# Fitting a helical minibinder to a response regulator

The site on this Sphingomonadales response regulator posed a problem of mixed chemistry: nonpolar side chains lay among charged ones, and a binder had to cover the former without stranding the latter away from water.

Target sequence: MSTHSISLLLVGIEGSEFRLAAEMARANGADVSTADTVDAALTHLRTHGADLVMIDICLDAISFLERMRSERLSAPVIACGIDAPARLAVAAIHAGARDYLPLPPEAELIAAAIQTFANRMAAPIEIEALVGHTVADVERELILQTLERCHGNRTSASTILGISVRTMRNKLRTFIEAGIPVSPAA

Starting binder: ESLVDRFIRRAEAIPRDYDLGTFGKLVFDLMRRLFRKALSRAKSEAEKERLARNYFRESILFAARAQQ

The predicted pose of the binder on its target:
Amino acid sequence: MSTHSISLLLVGIEGSEFRLAAEMARANGADVSTADTVDAALTHLRTHGADLVMIDICLDAISFLERMRSERLSAPVIACGIDAPARLAVAAIHAGARDYLPLPPEAELIAAAIQTFANRMAAPIEIEALVGHTVADVERELILQTLERCHGNRTSASTILGISVRTMRNKLRTFIEAGIPVSPAA
Amino acid sequence: ESLVDRFIRRAEAIPRDYDLGTFGKLVFDLMRRLFRKALSRAKSEAEKERLARNYFRESILFAARAQQ
């Protein structure tokens, strides 16, 4: 039985960073196609589809994401940037990008992206730092440790953390749904 | 300016440029401390670049979530 490759569409103006990203992706078993404009990328998606799209954020990535949505093209999109302003990266995430990959690329980050979407995960890419923590892990630990110090008192913990009690309850509900133990309300 | 320093500078601009709230600033402070600890342990420039790139990437993801 032949091995199925993940199809990756790289959308960006040709340059050493995007060529390096393509080479890293191919080394990880991806079948890489390229497009140098948003219009060419949309044409490719209409005719061939893709399992993953990586787009240079400076190529009007937000418009690209909006046009994909209006055309009901559902491929996951990762925004990439060399020197793009941070606000464009944040806006791309708000527009529906699954993740942001700063360039120049790194092989482990490319490999993780390919593996994440080869497994059809809906979540952002999980990259283990040397410390092993994501921002979500840090947030959860801060909440749970503060709640413990307050003996389960959600109002007191909320005051210490500077969040509303409603926000605290919503975050704790999310932890409970993920199977993380939470002390009963005091 | 090195790639490491550029990623760090850009990551640390996030809490200045976005209103993360009191809680968000605490989360960012902890993330920064974990990053600095990992950076001090790093043995190569490539490892420092990987850590700094991810620190910036995580700061972007955090800011996006905080603004939703």

Residues numbered up to 68 below are the binder's, and all higher numbers are the target's. Structures and binding effects were computed and have not been tested experimentally. Each step was compared with the parent sequence, the best design up to that point.

## The proline-rich loop

The first step combined F7Y and R53W. F7 rested on the target's P102, while R53 touched P102, hydrogen-bonded to the P104 backbone and formed a salt bridge with E106. This binder was predicted to bind about as strongly as the parent sequence, which was retained. Y7 stayed on P102, and W53 lay against L101, P102, L109 and V131, hydrogen-bonding to the P102 backbone. Nonpolar packing may have offset the lost salt bridge.

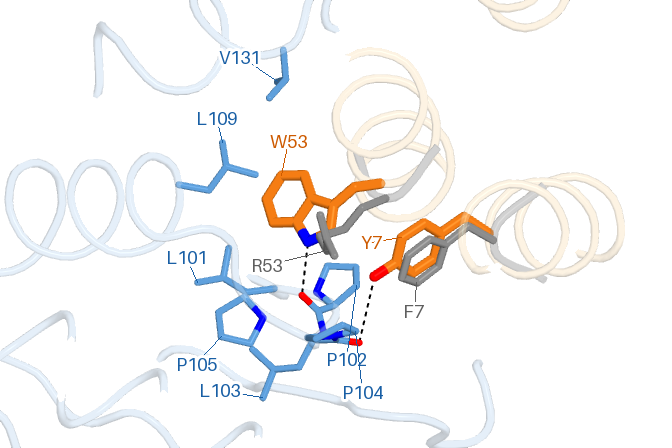
F7Y and R53W near P102, L109 and V131, with old side chains gray, new ones orange and target residues blue. The close-ups each come from a single predicted structure, whose polar contacts are dashed; some don't hold up in repeat predictions, and the text doesn't count them.

F7L and F56L replaced rings that both lay against P102. With these edits, modelled binding weakened, and they were dropped. The complex could not be placed reliably. Aromatic faces often suit proline, but neither edit could be blamed individually.

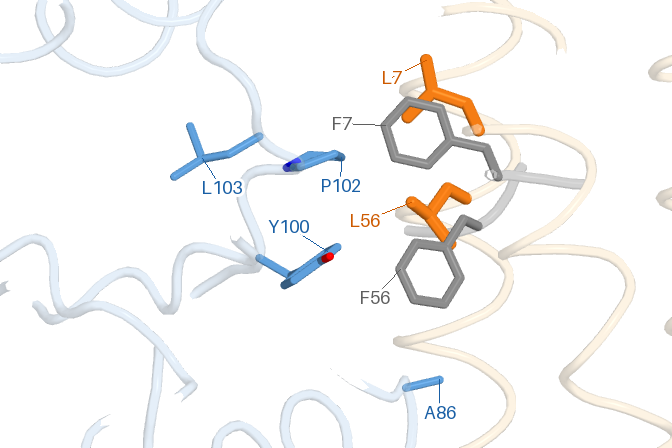
F7L and F56L near the target's Y100 and P102.

## The binder's second helix

F23Y and L30F came together. F23 touched E139, L142, I143, L161, I163 and K171, and L30 touched V138 and L142. The pair seemed to help predicted binding and entered the parent sequence. Y23 hydrogen-bonded to E139, while the larger F30 extended its reach to E141 and Q145. Either the polar bond or the broader coverage could have been responsible.

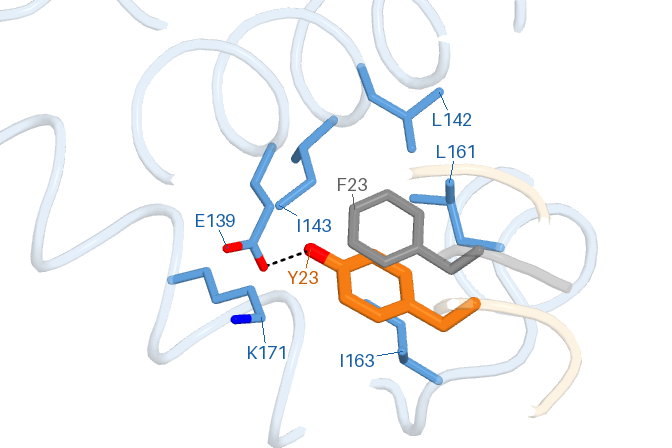
F23Y among the target's E139, L161 and I163.

L26A shortened a side chain that leaned on L161. The edit was judged neutral for predicted binding and was not kept. A26 only grazed L142 and L161, suggesting that leucine's contact contributed little.

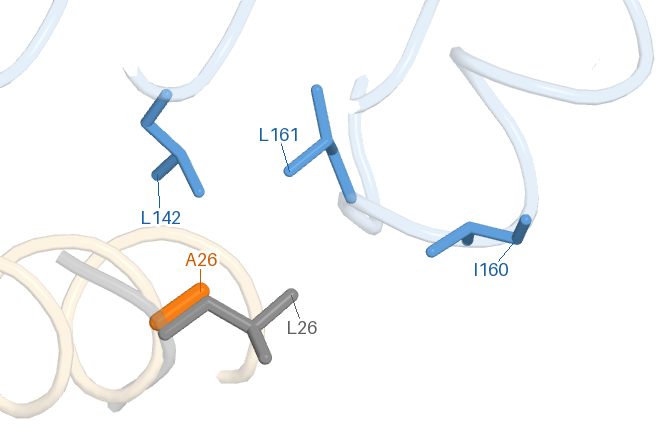
L26A beside the target's L142 and L161.

T22E altered a threonine lying against G162. In the model this binder gripped the target less well, so T22 stayed. E22 found no lasting partner, and the binder's I14 lost contact with A86. A long, charged side chain may have suited this spot less well than compact threonine.

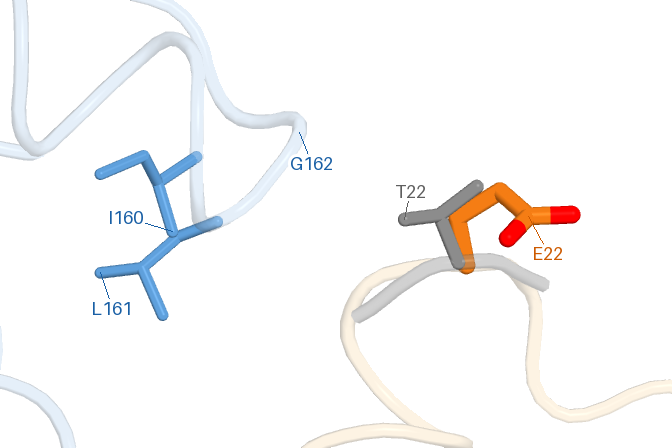
T22E near the target's L161 and G162.

V27A trimmed a valine touching E139 and L142. Incorporating it was expected to reduce affinity, and it was discarded. A27 scarcely reached V138 and L142, and neighbouring F30 lost its contact with L142. Alanine was probably too small to sustain the local packing.

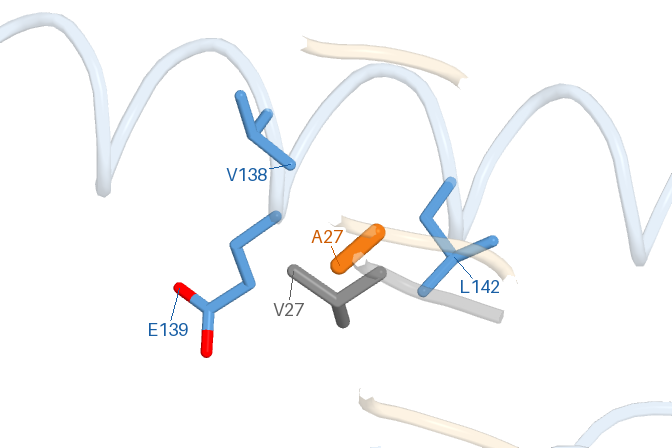
V27A facing the target's V138, E139 and L142.

## The H94 edge and the central contacts

Q67T replaced a glutamine that merely brushed H94. This binder was predicted to bind more strongly and became the parent sequence. T67 hydrogen-bonded to H94, plausibly because its short side chain presented a polar group with little flexibility to lose. The binder's D17 also gained contact with R87.

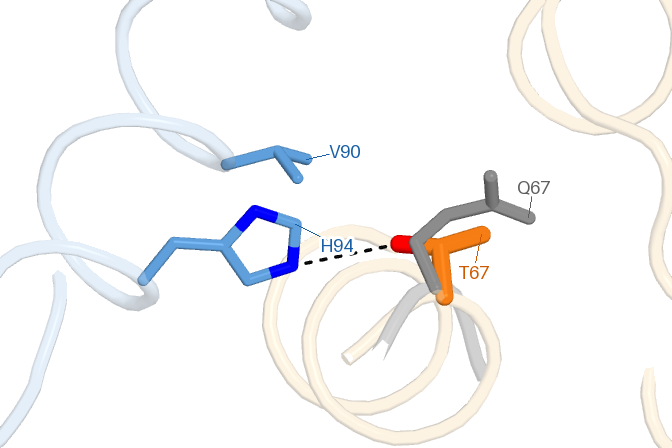
Q67T beside the target's V90 and H94.

L26A returned alongside R53A, removing leucine's contact with L161 and arginine's hold on P102, P104 and E106. Computed binding held steady, and the parent sequence stood. Both alanines made only glancing contact, while the binder's L51 met V131 and F56 met Y100. R53's polar bonds apparently were dispensable or compensated.

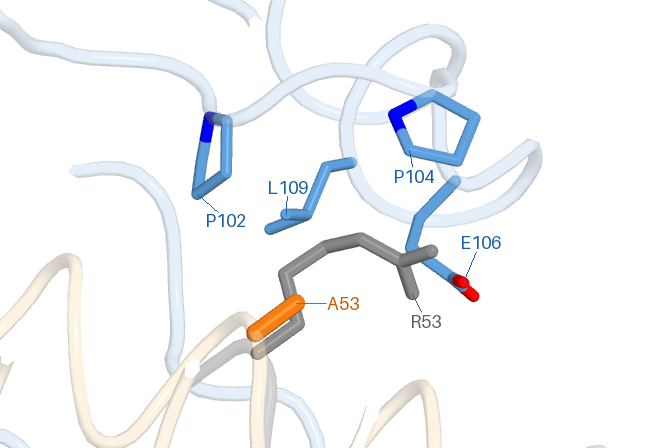
R53A near the target's P102, P104 and E106.

Y18F removed the hydroxyl from a loop tyrosine resting on V90. It appeared to help modelled binding and was carried forward. F18 lay against A86 and R87 as well as V90, although the I14–A86 and D17–R87 packing disappeared. Without a hydroxyl to keep solvated, the ring may have settled more easily onto this largely nonpolar patch.

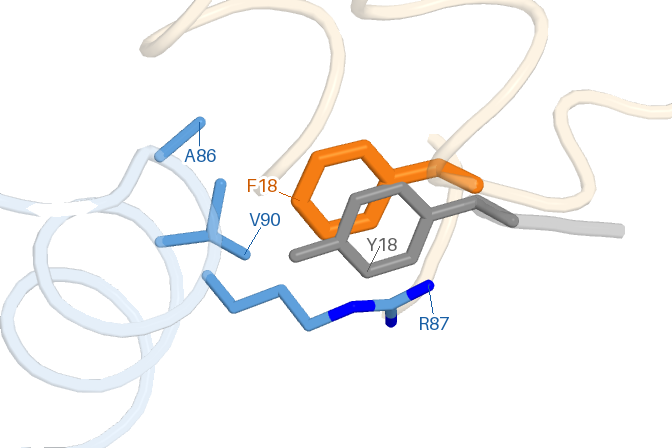
Y18F against the target's A86, R87 and V90.

## The target's V138 helix and P102 loop

V27Y enlarged the valine, which in this parent sequence touched E139. The edit counted as neutral for predicted binding, and valine remained. Y27 reached V135 and V138, but the binder's M31 lost V138 and E58 lost T134. The extra bulk seemingly traded one set of contacts for another.

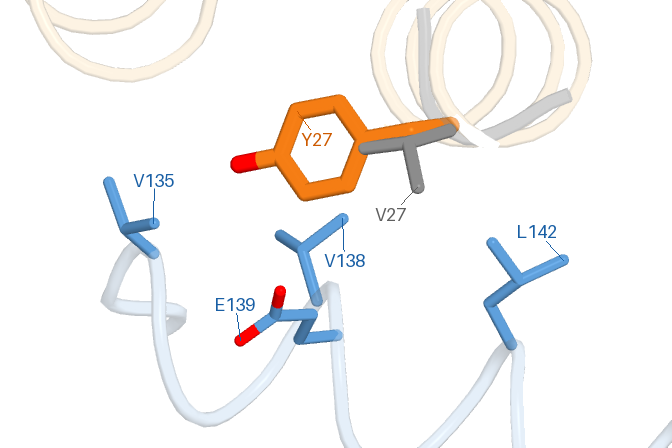
V27Y near the target's V135, V138 and E139.

F7D put a carboxylate in place of the ring on P102. The modelled grip on the target worsened, and the edit was rejected. D7 made no persistent contact, and the binder's L3 came away from P104. Since tyrosine had been tolerated and the leucine-containing variant had not, the position probably favored an aromatic face.

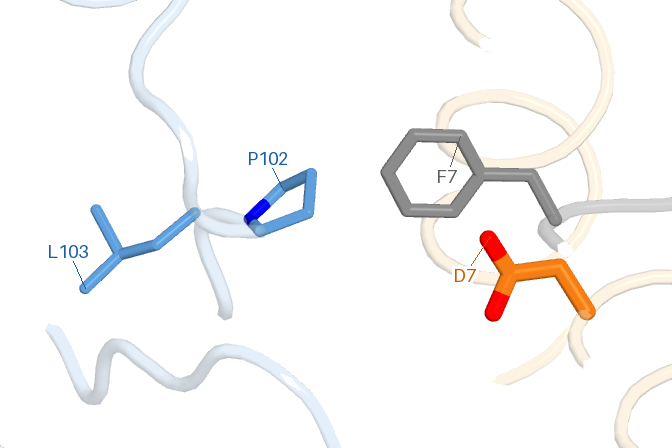
F7D near the target's P102 and L103.

## The charged borders and the binder's third helix

L34K was paired with E49R. L34 touched H133 and V138, whereas E49 had no regular target partner. Incorporating both was predicted to boost affinity, and they joined the parent sequence. K34 kept the V138 contact and formed a salt bridge with E141, a natural use of lysine's nonpolar stem and charged tip. R49 remained unpartnered, but the added positive charge may have suited the acidic surroundings, so the credit could not be divided.

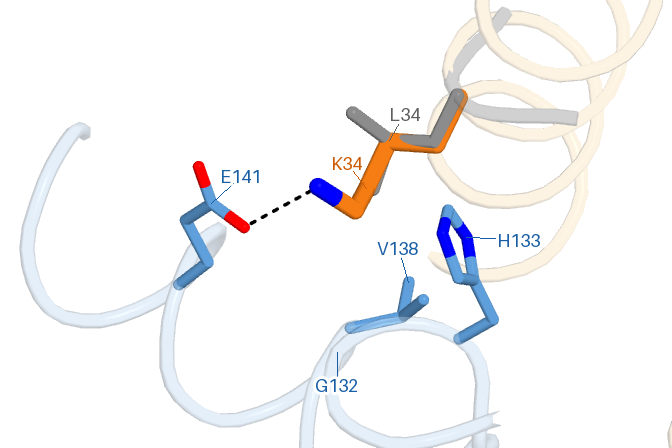
L34K near the target's H133, V138 and E141.

D17L was combined with R53A. D17 hydrogen-bonded to R87 through its backbone, and R53 still engaged P102, P104 and E106. Predicted binding matched that of the parent sequence, and neither edit was adopted. L17 preserved the backbone bond and added packing on R87. As A53 lost most of its contact, R49 formed a salt bridge with E106, perhaps standing in.

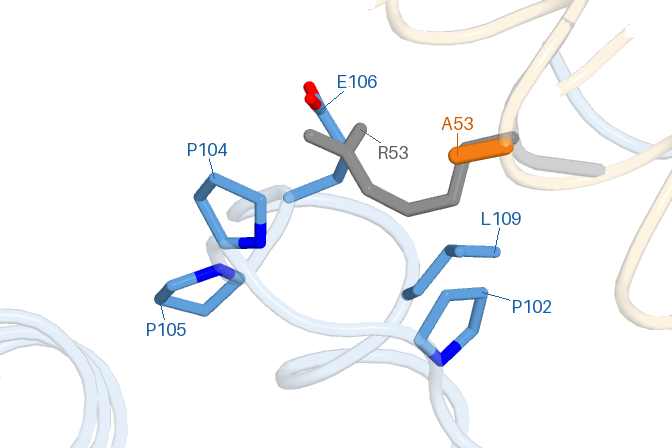
R53A beside the target's P102, E106 and L109.

L61V shortened a leucine seated against I93 and D99. With it, computed binding fell, so leucine was retained. V61 hardly reached I93, D99 or V135. The likely cause was lost reach, possibly compounded by valine's poorer fit to a helix.

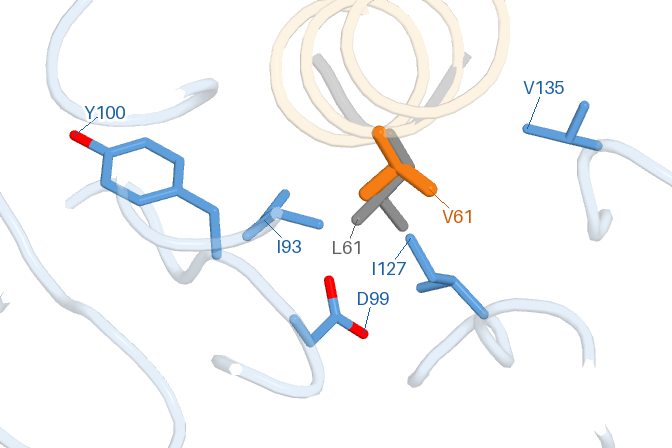
L61V near the target's I93, D99 and V135.

R53A was then made alone, again removing the arginine that contacted P102, P104 and E106. It seemed neutral for predicted binding and was not carried forward. A53 only skimmed P102 and E106, and R49 again paired with E106, supporting the inference that this particular salt bridge was replaceable.

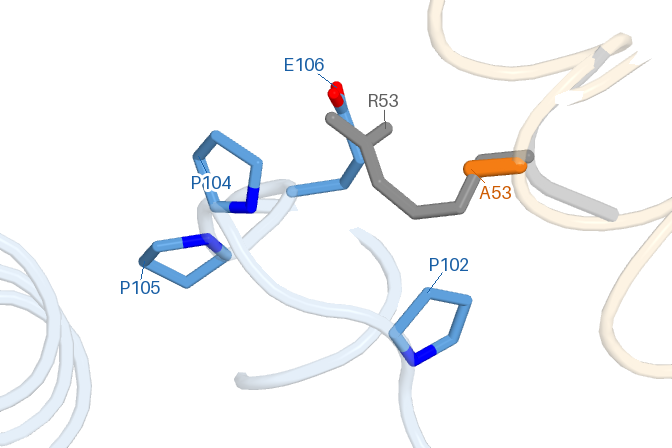
R53A near the target's P102, P104 and E106.

## What the site asked of a binder

The best design carried Y18F, F23Y, L30F, L34K, E49R and Q67T. It was predicted to bind far better than the starting binder, with a confidently modelled interface.

Final binder: ESLVDRFIRRAEAIPRDFDLGTYGKLVFDFMRRKFRKALSRAKSEAEKRRLARNYFRESILFAARATQ

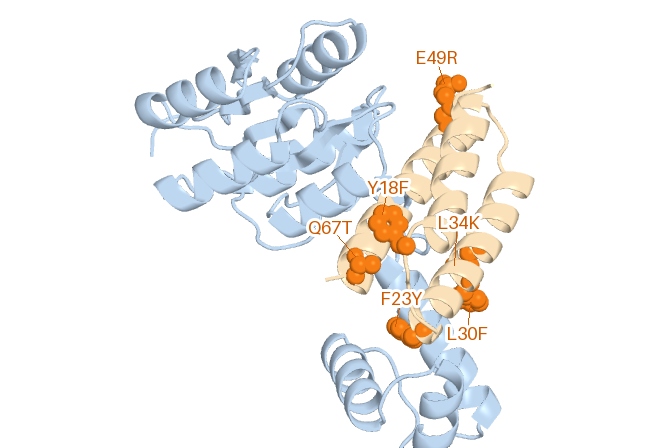
The final complex, with the target pale blue, the binder pale orange and side chains differing from the start as orange spheres.

The predictions favored an aromatic ring at binder position 7 against P102, phenylalanine at 18 over A86 and V90, leucine at 61 against I93, and at least valine's bulk at 27. Threonine suited the H94 edge at 67. Y23 with F30, and K34 with R49, were favored as pairs, with Y23, F30 and K34 covering the target's V138 helix and supplying polar partners for E139 and E141. R57 against D99 and I60 against V90 and Y100 also supported the modelled interface but were never varied.

Positions 26 and 53 tolerated alanine, and extra bulk at 27 brought no predicted gain. The changes to avoid were acidic residues at 7 or 22, smaller side chains at 27 or 61, and the joint loss of the rings at 7 and 56.